User: A lone tryptophan marks this site on a MafI family immunity protein from Mycobacteriaceae.

The target sequence is: MSSSELSDVAWDLVEHCRAALSIPELNTAFVRLGVGDYSEAMVVALKSLTRSAGPPLTDQLLARLTSVEQTYHVEREFSELLAAAPRSG

The starting minibinder is: SFRELFEAFFRKLEKVEDEEAARRAIEEFAEELRERLGVPDEVLESMKEALMEVARERLEEMRRRRRNQ

How do they meet?

Expert: All structures and binding effects here come from computed models of the complex, not measurements. On the binder's first helix, Phe2 lies against target Glu15 and Phe30, Arg3 rests on target Trp11 and forms a salt bridge with Asp8, Phe6 touches target Trp11 and Phe30, and Phe10 covers target Gly34. On its third helix, Glu42 and Val43 meet target Ile23, and Met47 touches target Phe30. Each trial alters the best binder so far, the incumbent.

User: What comes of isoleucine in place of Phe10, with arginine in place of Glu14?

Expert: Computed binding goes up, and both substitutions carry forward. Ile10 keeps the contact with target Gly34 and adds Val35. Glu14 has no steady partner, whereas Arg14 hydrogen-bonds to that valine's backbone. Binder Glu7 also gains a hydrogen bond to target Trp11. Neither substitution can be credited alone.

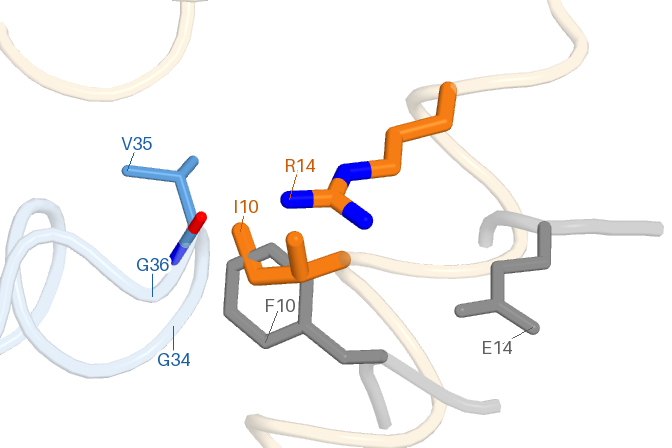
Isoleucine in place of Phe10 and arginine in place of Glu14, old side chains gray and new orange, with target Gly34, Val35 and Gly36 blue. The close-ups each come from a single predicted structure, whose polar contacts are dashed; the text follows the consensus of the predictions, so the two can differ.

User: And phenylalanine in place of Arg58?

Expert: Predicted affinity rises sharply, making this the incumbent. Arg58 has no lasting contact, while Phe58 packs against target Val35. An aromatic ring probably suits that nonpolar patch better than a flexible, charged chain.

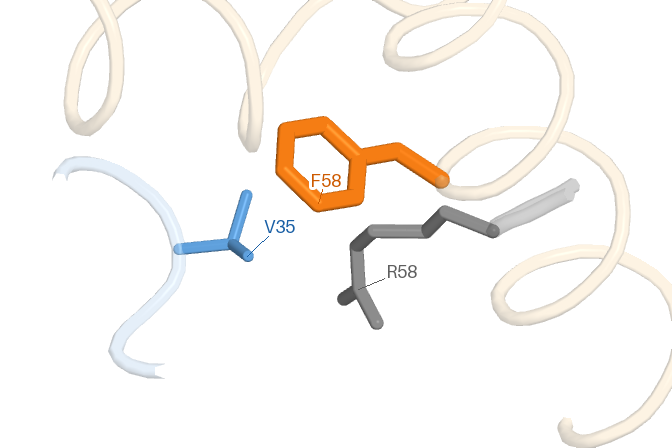
Phenylalanine in place of Arg58, beside target Val35.

User: What about tyrosine in place of Glu57?

Expert: It scores far below the incumbent. Glu57 only grazes target Arg32, and Tyr57 finds no steady partner. Losing the attraction between opposite charges may be the cost.

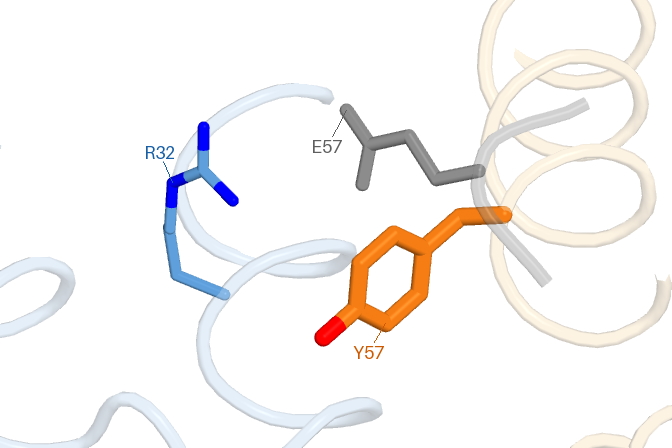
Tyrosine in place of Glu57, with target Arg32.

User: How about leucine in place of Glu42 and tyrosine in place of Met47?

Expert: Computed binding goes down steeply. Leu42 still touches target Ile23, but position 47 trades target Asn27 for Phe30. Binder Phe6 and Glu7 lose packing with target Val31 and Trp11, respectively, suggesting the pair disturbs the first helix's fit.

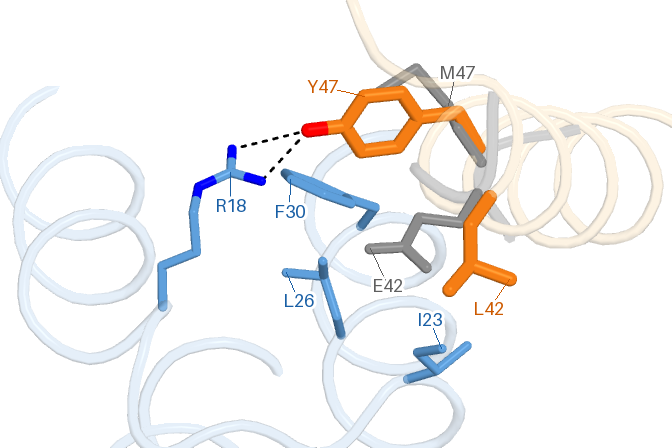
Leucine in place of Glu42 and tyrosine in place of Met47, the old binder overlaid on the new pose, with target Arg18, Ile23, Leu26 and Phe30.

User: And leucine in place of Met47?

Expert: Predicted affinity is about level, so the incumbent stays. Both side chains lie against target Asn27, and their similar size and nonpolar character probably make them interchangeable.

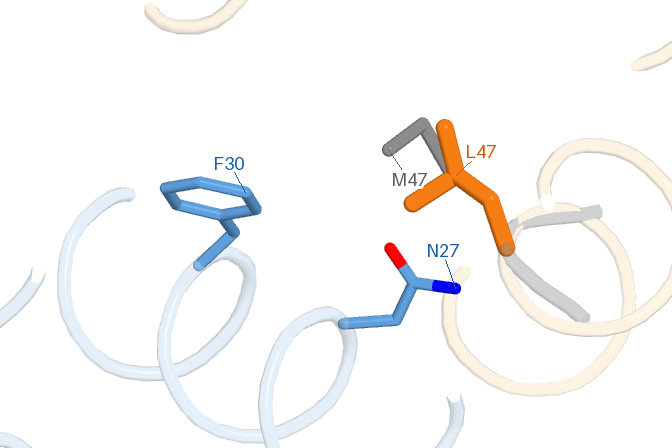
Leucine in place of Met47, near target Asn27 and Phe30.

User: What of valine in place of Glu42, with arginine in place of Ser46?

Expert: The pair is predicted to weaken binding greatly. In the incumbent, Glu42 touches target Ile23 and Ser46 hydrogen-bonds to target Asn27. The variant cannot be placed reliably, so its contacts are unknown.

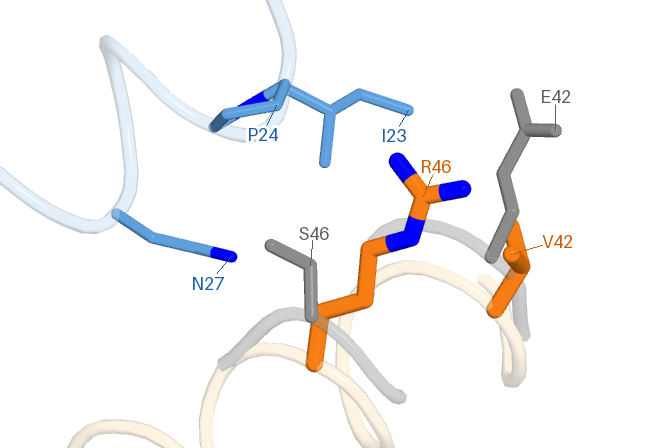
Valine in place of Glu42 and arginine in place of Ser46, with target Ile23, Pro24 and Asn27.

User: How do asparagine in place of Phe2 and leucine in place of Glu7 fare?

Expert: Predicted affinity falls sharply. Asn2 gives up the ring's packing against target Trp11 and Phe30, while Leu7 touches target Gly34 instead of hydrogen-bonding to Trp11. Binder Phe6 leaves the tryptophan too. New contacts with target Val31 apparently cannot compensate.

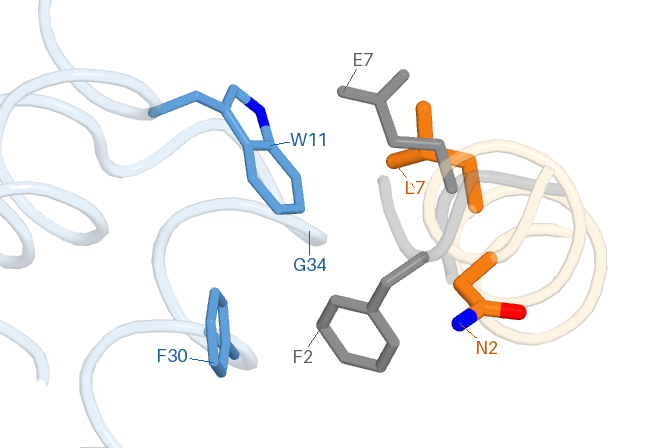
Asparagine in place of Phe2 and leucine in place of Glu7, with target Trp11, Phe30 and Gly34.

User: And proline in place of Val43, with valine in place of Phe58?

Expert: This trial scores far below the incumbent, and the binder shifts. Position 43 loses its packing with target Ile23 and its backbone hydrogen bond to Asn27, while position 58 moves from target Val35 to Val31. Proline may distort the helix, but its effect cannot be separated from the ring's removal.

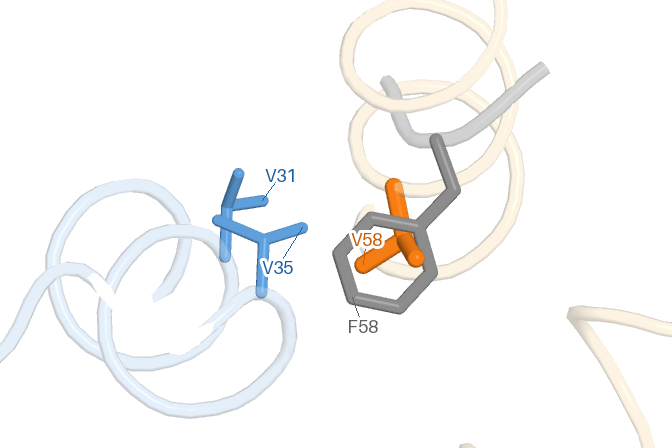
Valine in place of Phe58, the old binder overlaid on the new pose, with target Val31 and Val35.

User: What does alanine in place of Ser46 do?

Expert: Computed binding goes down a long way. Lacking a hydroxyl, Ala46 loses the hydrogen bond to target Asn27 and merely brushes it and Ile23. So small a substitution points to that bond as important.

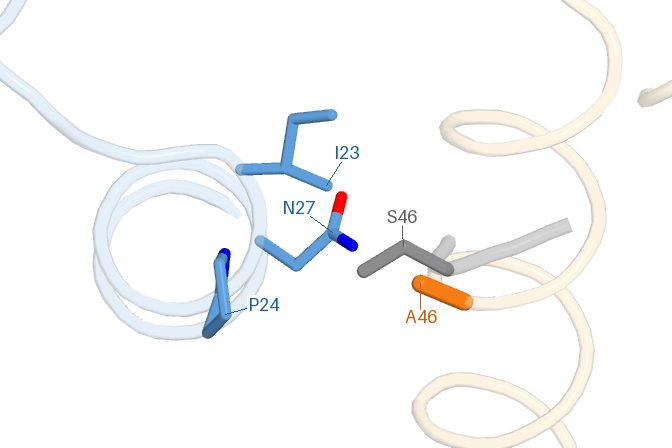
Alanine in place of Ser46, near target Ile23, Pro24 and Asn27.

User: And tyrosine in place of Ala50?

Expert: Predicted affinity falls steeply. Ala50 scarcely reaches target Val31, whereas Tyr50 packs against both Thr28 and Val31. Added contact does not explain the loss, though the ring may be too bulky here.

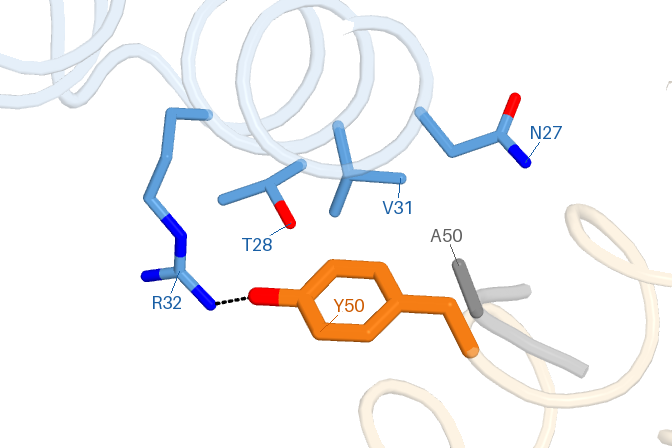
Tyrosine in place of Ala50, with target Asn27, Thr28, Val31 and Arg32.

User: What about leucine in place of Ala50?

Expert: Computed binding is essentially unchanged, and alanine stays. Leu50 reaches target Asn27 and Val31, but binder Phe6 and Glu7 lose packing with target Trp11, and binder Val54 with target Val31. Gains and losses seem to cancel.

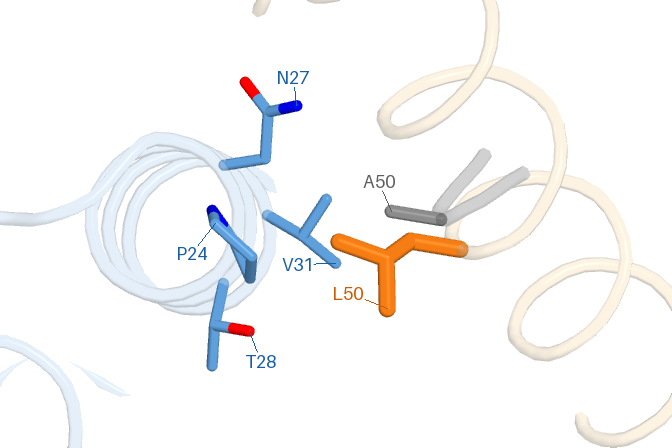
Leucine in place of Ala50, with target Pro24, Asn27, Thr28 and Val31.

User: What follows from leucine in place of Arg3 and tryptophan in place of Phe6?

Expert: They score far below the incumbent, with no trustworthy pose. Arg3 ordinarily engages target Ser7, Asp8 and Trp11, and Phe6 sits among target Trp11, Phe30, Val31 and Gly34. Lost charge, added bulk or both could be responsible.

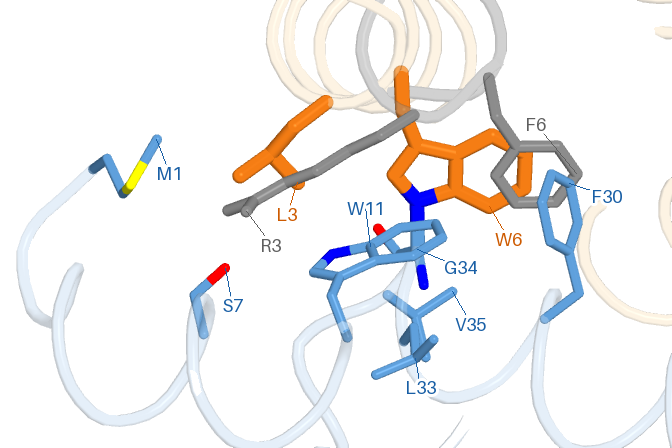
Leucine in place of Arg3 and tryptophan in place of Phe6, with target residues including Ser7, Trp11, Phe30 and Gly34.

User: And aspartate in place of Arg3?

Expert: It is predicted to weaken binding severely, and its placement is uncertain. Arginine hydrogen-bonds to target Ser7, pairs with Asp8 and lies on Trp11. A short acid is unlikely to do the same and may repel Asp8.

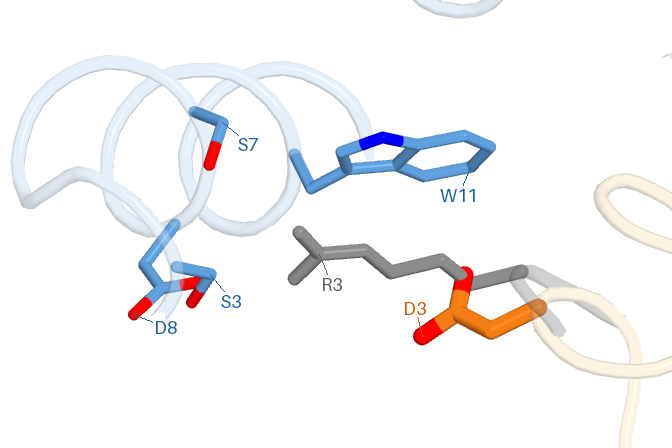
Aspartate in place of Arg3, overlaid on the earlier pose, with target Ser3, Ser7, Asp8 and Trp11.

User: How does leucine in place of Ile10 compare?

Expert: It scores far below the incumbent. Both isomers touch target Gly34, so the contacts offer no explanation. Isoleucine's branch near the backbone may fit this surface more closely.

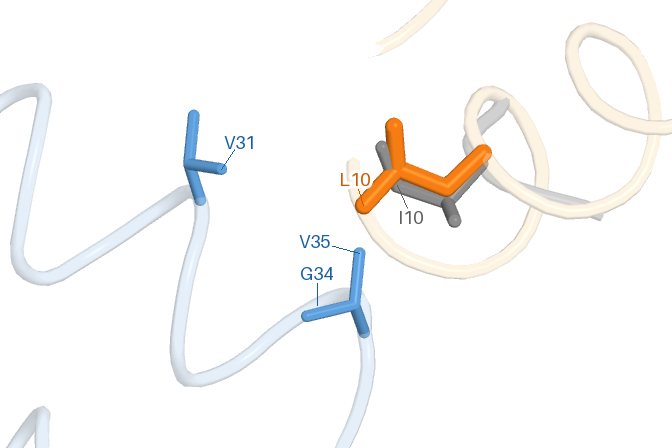
Leucine in place of Ile10, near target Val31, Gly34 and Val35.

User: What about leucine in place of Glu42, with glutamine in place of Met47?

Expert: Computed binding goes down sharply. The positions lose hold of target Ile23 and Asn27, respectively, and the binder shifts, breaking its Glu7 hydrogen bond to target Trp11. Either substitution could be the cause.

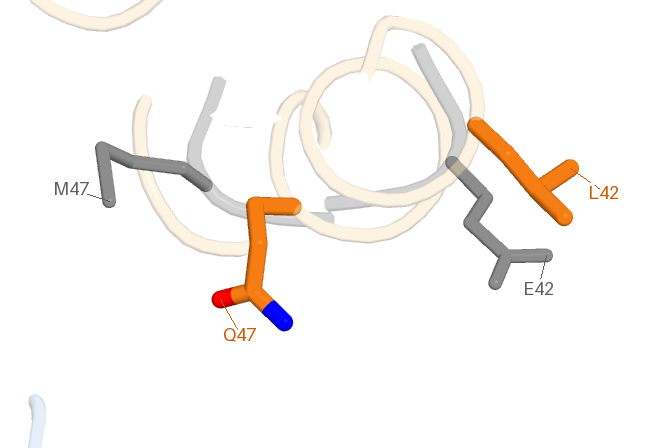
Leucine in place of Glu42 and glutamine in place of Met47, the old binder overlaid on the new pose.

User: And phenylalanine in place of Met47, with arginine in place of Phe58?

Expert: Predicted affinity falls greatly. Phe47 keeps target Asn27 and adds Phe30, but Arg58 abandons target Val35. Undoing the earlier gain at 58 plausibly accounts for much of this, leaving the effect of Phe47 unclear.

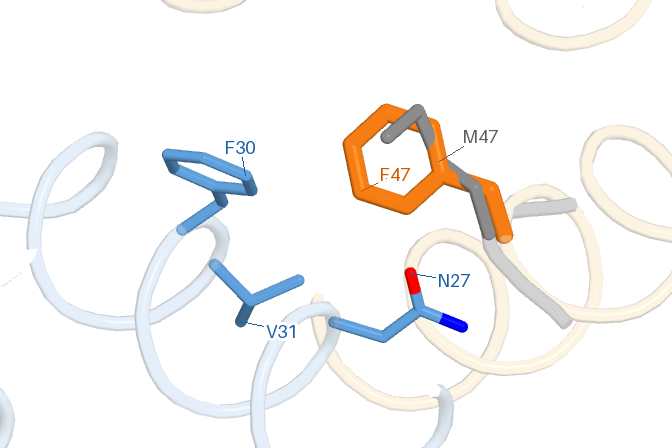
Phenylalanine in place of Met47, with target Asn27, Phe30 and Val31.

User: What happens with tryptophan in place of Ser46?

Expert: The trial scores far below the incumbent. Trp46 leans on target Ile23 and Pro24 but loses the hydrogen bond to Asn27. As with alanine, that missing bond is the likely cost.

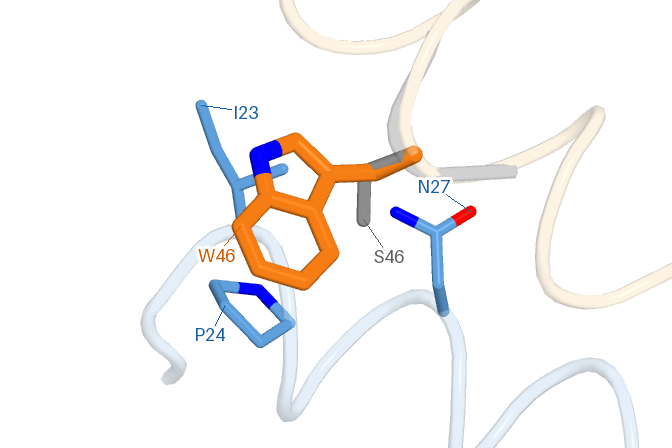
Tryptophan in place of Ser46, with target Ile23, Pro24 and Asn27.

User: And leucine in place of Phe6?

Expert: It is predicted to strengthen binding and becomes the incumbent. Leu6 keeps target Trp11 and Phe30 while releasing Val31 and Gly34. Binder Ala50 and Leu51 now pack against target Val31, and binder Ile10 against target Val35, although binder Phe58 loses that valine. The smaller side chain may let both helices settle closer.

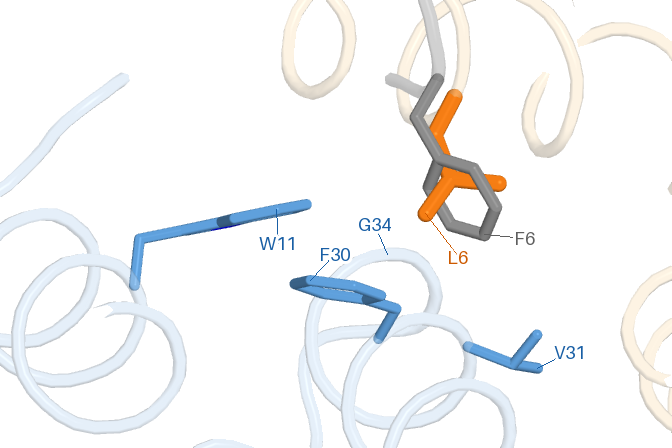
Leucine in place of Phe6, with target Trp11, Phe30, Val31 and Gly34.

User: What about alanine in place of Val54?

Expert: Computed binding holds about steady, so valine stays. Val54 packs against target Val31 and Val35, which Ala54 only skims. Binder Phe58 regains target Val35, perhaps offsetting the loss.

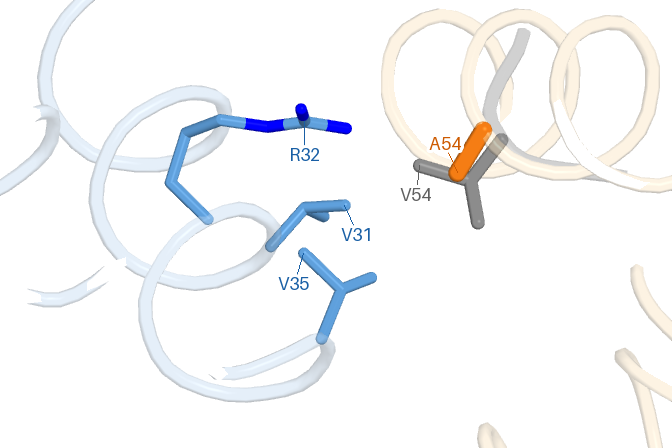
Alanine in place of Val54, near target Val31, Arg32 and Val35.

User: Which design is best overall?

Expert: It carries leucine in place of Phe6, isoleucine in place of Phe10, arginine in place of Glu14 and phenylalanine in place of Arg58. It scores far above the start, with a confidently predicted interface.

Its sequence is: SFRELLEAFIRKLRKVEDEEAARRAIEEFAEELRERLGVPDEVLESMKEALMEVAREFLEEMRRRRRNQ

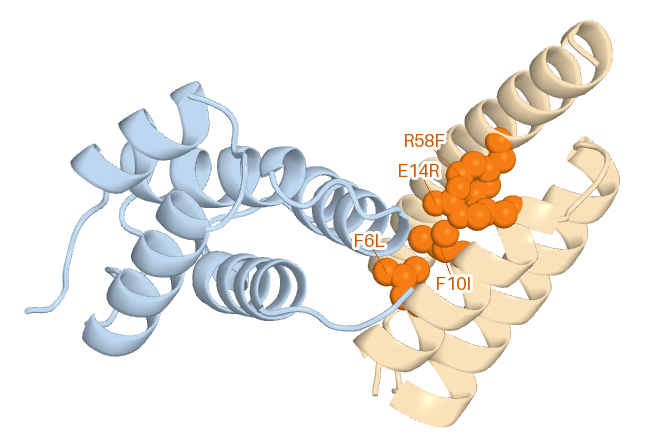
The final complex, target pale blue and binder pale orange, with side chains that differ from the start as orange spheres.

User: What does this target want from a binder?

Expert: On the first helix, the predictions favor surrounding target Trp11 with nonpolar Phe2 and Leu6, a hydrogen bond from Glu7, and the long chain of Arg3, whose charge pairs with target Asp8. Further along, they favor Ile10 over target Val31, Gly34 and Val35, with binder Arg14 bonding to the backbone of Val35.

On the third helix, they favor Ser46 as a small hydrogen-bonding partner for target Asn27, and methionine or leucine at 47. Binder Glu42 and Val43 cover target Ile23, though neither is tested alone. Nonpolar binder Ala50, Leu51 and Val54 gather around target Val31, and binder Glu57 forms a salt bridge with target Arg32. Phenylalanine is preferred to arginine at 58, although it has no steady contact in the final model.

The predictions argue against an acid at binder position 3, leucine at 10, tyrosine at 50 or 57, and losing the hydroxyl at 46. They reward side chains of the right shape and polarity more consistently than extra bulk.